# Designing a minibinder for a LysR substrate-binding domain

The target was a LysR substrate-binding domain-containing protein from Actinomycetes. Its site comprised an exposed strand, neighbouring helices and arginine-bearing loops. All structures and binding effects described here came from a prediction model, not from laboratory measurement.

Target sequence: MRLVHLLDDPYRAVLPKGHRLAVKRVLDLADLAGEPWVGSERPGPCLDAVLDGCAAAGFTPAYVVESEDYATAQGFVAAGLGISLIPDLGLANRHSGVVVRRVRGPEPVRSIHAAVRETSLGRPALDGLLAALRNASAG

Starting binder, 86 residues: SDDEELKELAEELIEEGYAVILIPLGDDRVLIEGRDPELPNYVARALNDDVLKAFKEEYGVDLTITIDGDTLTVSSSDDDSIEFVV

Folding the sequences together gives this model.
């Protein structure tokens, strides 16, 4: 089996409108260390990516509420319960009560892969499927 | 077999908290890993009606993609559907 990378999906900082950090175009992840956090990920690799990024920035988030749904997590942020990290793809329907900022130091990232048979690489239908999946990420 | 390897990989990824979509494509299967809410929307956007029509015309692959709320269903004339829930 071979893993084929399709796209990177970086996490974004999601802040309530009027938050003091909203004046920055790009946040250092450590800027969020003292904030109350709204959880956006269930236990698993996505949450691990967030927690590993925070640990590399020198802190562990203090979660005050958790949601498995990105729209609900944005609602909690908009209500002033805290800040969140949400993948860029999860912000297609951004709540009007939040602002979104890029993060550095580090930037937590998740990736989407396809798992394919090694012997199937180069078959026209498989190549066409992989190209279609990659083109969606470019658009 | 290769299908058993894909099934075992899918089971491992589900235990780790991934969402798994298995898309039948003739004798080939593709496993796409990622978190549930983004994965269905990503697949539905990538495999839109124009793309599915072209696949049928060019490769003989007849796929149907439907989304009902948070549930994505991928089906073909030759395979069981895979239901994907956020």

Edits always refer to the binder.

## Round 1

E33→V and F55→L came out ahead in the prediction and were kept. On the binder's second strand, V33 retained the backbone hydrogen bond to target H113 without glutamate's packing; valine's preference for strands may have helped. In the third helix, leucine only grazed target G128 and L129, where phenylalanine had packed.

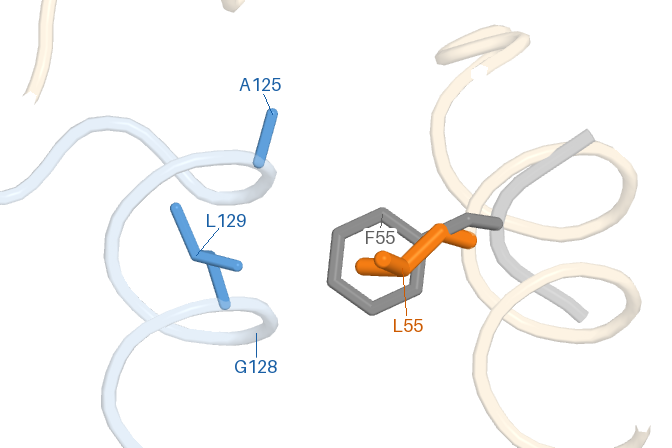
F55→L beside target A125, G128 and L129, with the old side chain gray, the new one orange and target residues blue. Here and below, any dashes link polar atoms that lie close in one sampled model; the text counts only contacts that most of the models share.

## Round 2

E16→F, V33→H and L39→A were expected to reduce affinity and were dropped. Histidine added packing on target H113, and position 16 stayed marginal. Alanine in the second helix barely reached target I112, so lost hydrophobic contact was a plausible cost.

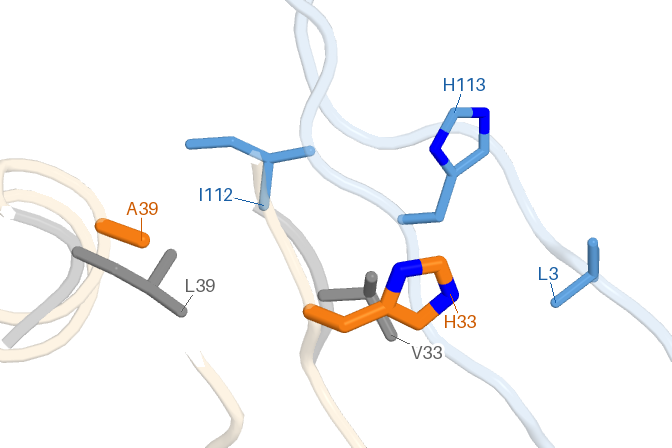
V33→H and L39→A with target I112 and H113.

## Round 3

E16→P, D27→S and L47→H brought a large predicted loss, with no reliable pose. Binder D27 had hydrogen-bonded to target R117, and L47 had rested on target L129 and L133. Polar histidine may have suited those leucines poorly, or proline may have disrupted the first helix.

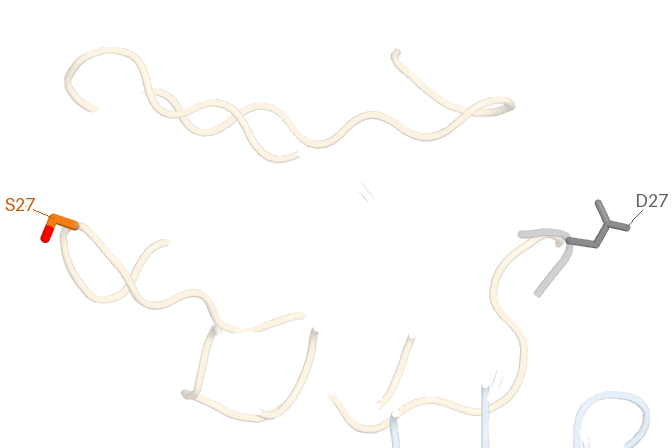
D27→S, overlaid on the earlier design's pose.

## Round 4

E16→D, I32→R and Y42→F fell far behind in the prediction, and placement became uncertain. Arginine put a charge where isoleucine had met nonpolar target L6 and A114. Phenylalanine lacked the hydroxyl that had bonded to target L133's backbone. Either could have mattered.

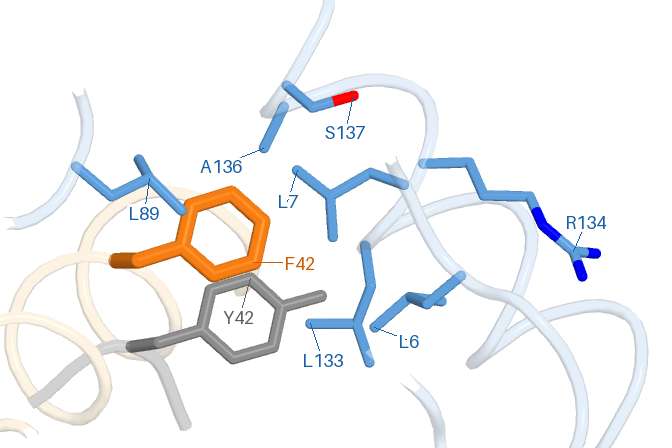
Y42→F among target L6, L7, L133 and A136.

## Round 5

D28→A, R29→T and L31→F were expected to hurt, and the model found no dependable pose. Alanine could replace neither aspartate's hydrogen bond to target S120 nor its salt bridge to target R123. Binder R29 had been peripheral, while L31 had paired with target A115 through its backbone.

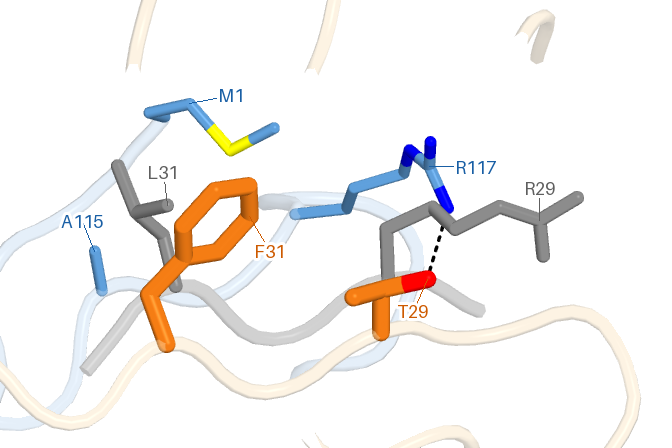
L31→F and R29→T near target M1, A115 and R117.

## Round 6

V33→L, P37→E and A46→D were expected to reduce affinity sharply, leaving the pose unresolved. Binder V33 had paired with target H113, P37 had lain against target Y70, and A46 against target L133. A carboxylate beside that leucine was one likely penalty.

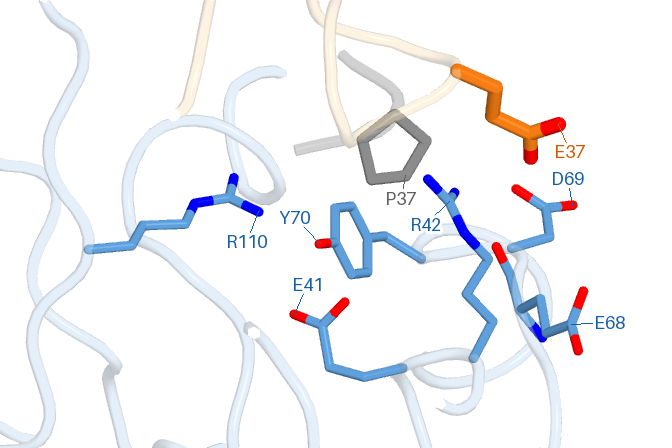
P37→E near target E41, Y70 and R110, overlaid on the earlier pose.

## Round 7

For V30→T, D36→H and Y59→G, the predicted loss was large and the docking uncertain. Threonine brought polarity toward target V116 and L129, histidine removed the acid paired with target R110, and glycine left no side chain for target P124, A125 and G128. The round 1 design remained the best design so far.

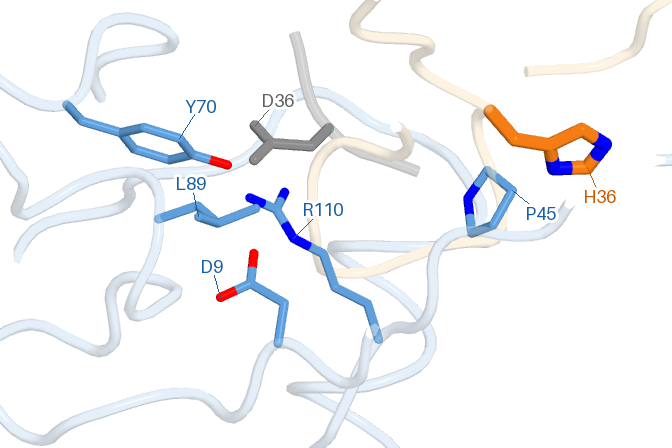
D36→H near target D9, Y70 and R110, overlaid on the earlier pose.

## Round 8

R29→G, V30→I and Y59→L gave a predicted gain and were carried forward. Isoleucine kept valine's contacts with target V116 and L129 and also reached L126, perhaps filling that hydrophobic patch better. Position 29 stayed peripheral, and leucine gave up tyrosine's packing. Elsewhere, binder E5 formed a salt bridge with target R117 as binder D2 lost its own.

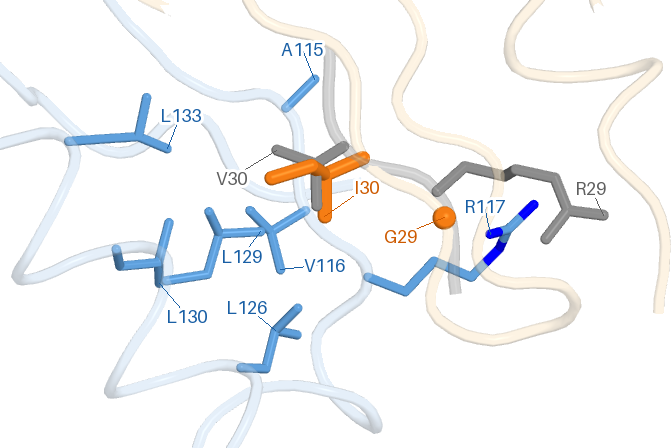
V30→I and R29→G with target V116, R117, L126 and L129.

## Round 9

E5→R and D28→L came out far behind in the prediction, without a trustworthy pose. Both removed acids that had paired with target arginines, R117 and R123 respectively. The new arginine may also have repelled target R117.

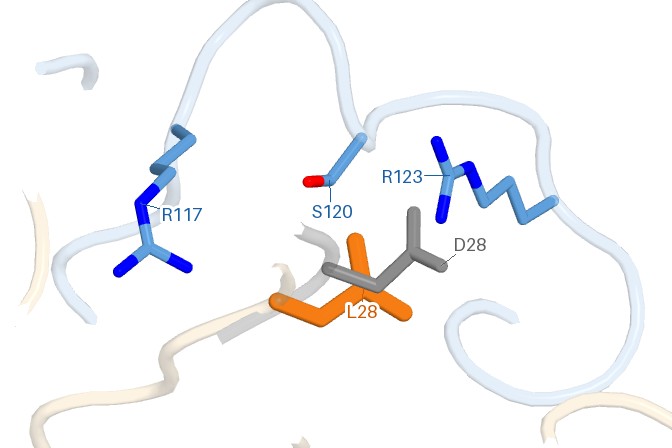
D28→L beside target R117, S120 and R123.

## Round 10

L25→I, P37→I and N48→D were expected to hurt considerably. Yet binder I25 packed more closely on target L126 and L129, and I37 settled on target Y70. Position 48 lost its faint touch on target A132. Those gains may have come at the expense of the loop, where binder D27 lost its bond to target R117 and D28 its packing.

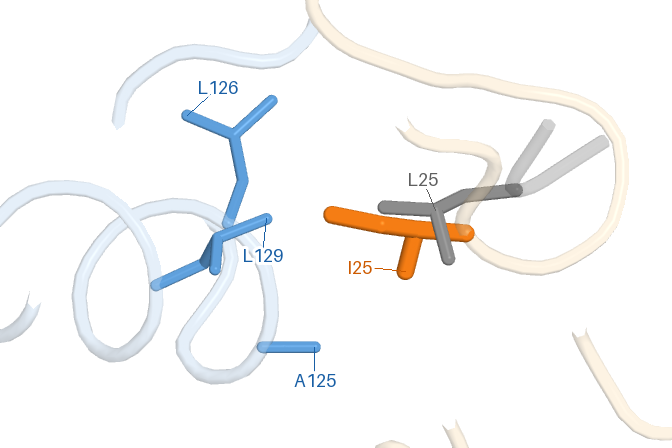
L25→I against target A125, L126 and L129.

## Round 11

R35→Q, P40→K and S75→T were expected to enhance affinity greatly, and became the best design so far. In the loop after the binder's second strand, position 35 moved from target P45 to C46, and neutral glutamine may have suited the vicinity of target R110. Neither other position made steady target contact, though replacing proline may have stabilised the second helix. No edit could be credited alone.

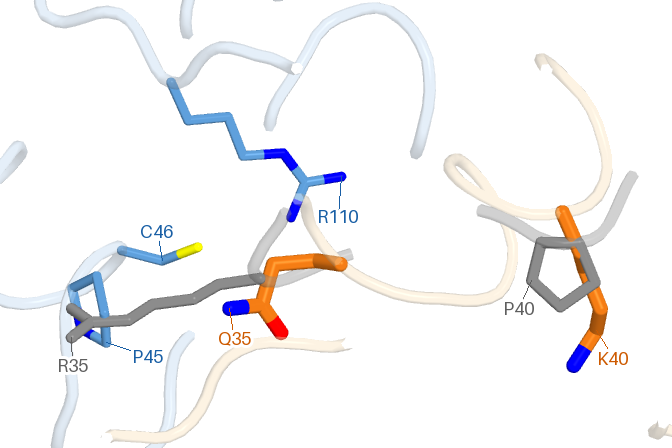
R35→Q and P40→K with target P45, C46 and R110, the old binder overlaid on the new pose.

## Round 12

L9→M, Q35→R and L39→V produced a large predicted loss. Methionine still packed on target M1. The restored arginine gained a salt bridge to target E41 and a hydrogen bond to Y70, but sat near like-charged R110. Valine, like alanine earlier, scarcely reached target I112. Repulsion and underpacking may have outweighed the new bonds.

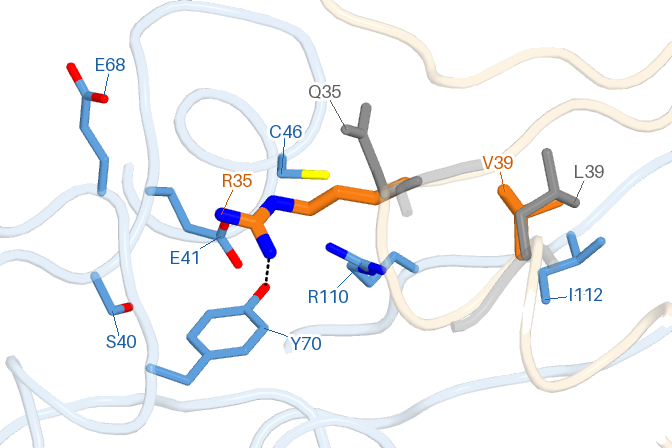
Q35→R and L39→V with target E41, Y70, R110 and I112.

## Round 13

The prediction placed Y18→M, D28→A and V61→I far behind. Methionine lost tyrosine's contact with target P45, and alanine lost the polar bonds to target S120 and R123. Position 61 still packed on target A125, making the first two edits the likelier causes.

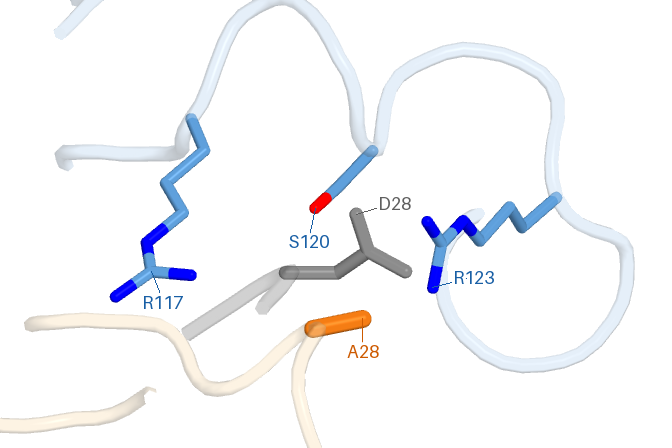
D28→A beside target R117, S120 and R123.

## Round 14

E38→D and R45→E, both in the second helix, were expected to reduce affinity. Aspartate kept the salt bridge to target R110 and packing on L89, but lay near target D9, suggesting repulsion. Position 45 lost its light contact with target L7 and A136.

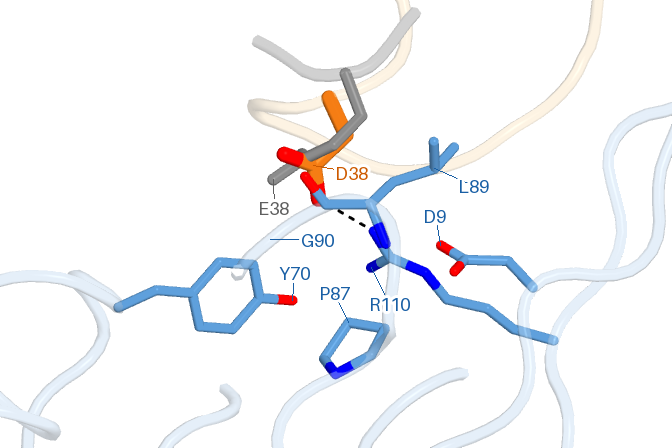
E38→D with target D9, L89 and R110.

## Round 15

I30→V, Y42→F and L59→Y led to a steep predicted loss. Valine no longer packed on target L129. Phenylalanine kept most ring contacts but lost target S137 and the hydrogen bond to L133's backbone, suggesting that the hydroxyl mattered. Position 59 traded target P124 and G128 for R123.

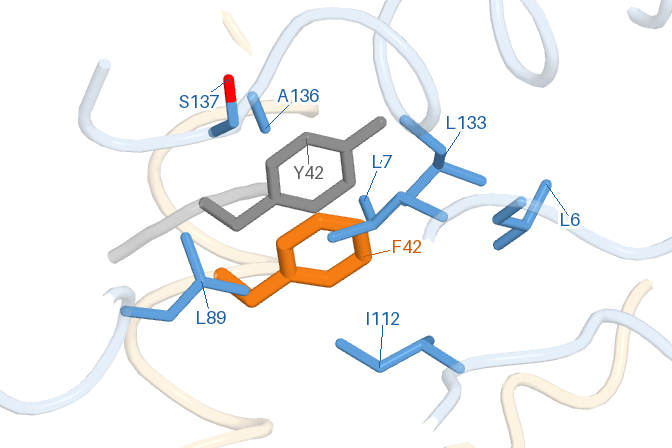
Y42→F among target L6, L7, I112, L133 and S137.

## Round 16

L6→Q and E38→R were expected to hurt badly. In the first helix, glutamine kept contact with target R117 but lost M1. Arginine packed on target Y70, abandoning L89 and the salt bridge to R110, as might be expected from reversing the charge.

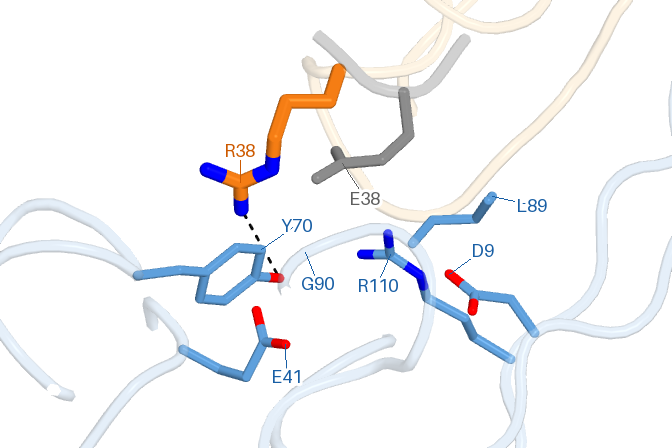
E38→R near target Y70, L89 and R110.

## Round 17

L31→I, G34→Q and L39→Y finished far behind in the prediction. Isoleucine preserved the backbone pairing with target A115, glutamine packed on target I112, and tyrosine reached both I112 and L7. However, the pose shifted and binder L25 left target A125 and L126, possibly because the added bulk crowded the interface.

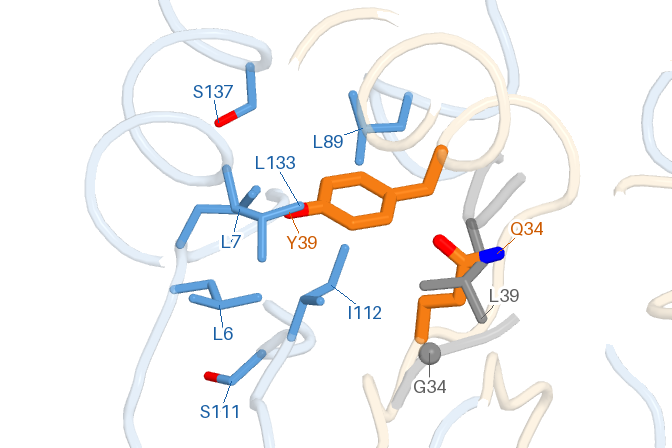
L39→Y and G34→Q with target L7, S111 and I112.

## Round 18

E16→W, D28→E and E38→Q gave a large predicted loss. Tryptophan only brushed target P45, and glutamate reproduced aspartate's contacts with target S120 and R123. Neutral glutamine forfeited the salt bridge to target R110 and packing on L89, the most evident cost.

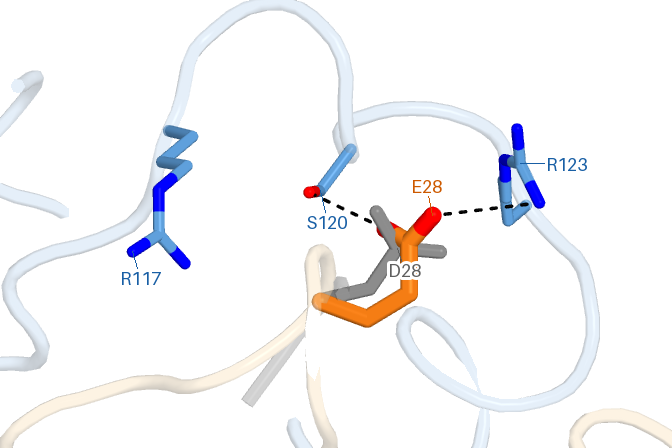
D28→E beside target R117, S120 and R123.

## The resulting design

The round 11 design was the overall best, with a confidently modelled interface and a large predicted gain over the start. It carried R29→G, V30→I, E33→V, R35→Q, P40→K, F55→L, Y59→L and S75→T.

Final binder: SDDEELKELAEELIEEGYAVILIPLGDDGILIVGQDPELKNYVARALNDDVLKALKEELGVDLTITIDGDTLTVTSSDDDSIEFVV

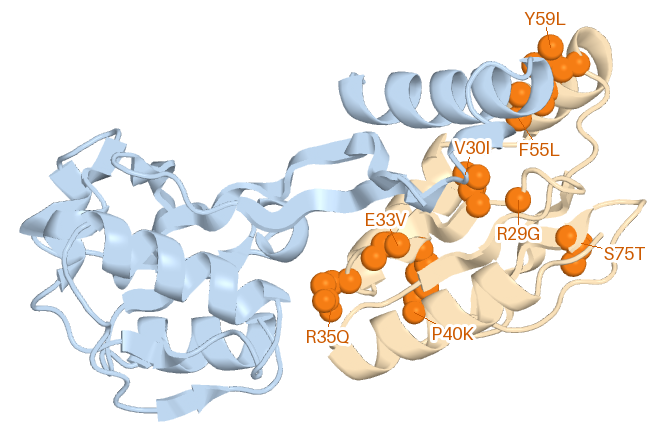
The final complex, with the target pale blue, the binder pale orange and changed side chains as orange spheres.

## What the predictions favor

Edits always came in groups, so these preferences remain inferences. The predictions favored a binder strand pairing through L31 and V33 with target A115 and H113, supported by hydrophobic side chains: binder I30 against target V116, L126 and L129, I32 against target L6 and A114, and A46 and L47 against target L133. Leucine suited position 39, where smaller residues fell short of target I112 and tyrosine accompanied a shifted pose. Binder Y42 offered both a ring for packing and a hydroxyl for target L133's backbone.

Around this core, acids matched the target's arginines: binder E5 with R117, D28 with R123 and E38 with R110. Neutral glutamine was favored at binder position 35.

The predictions argued against removing or reversing those acids, putting polar groups on the hydrophobic patch, and placing like charges near target D9 or R110. Extra contacts alone did not reliably bring a predicted gain.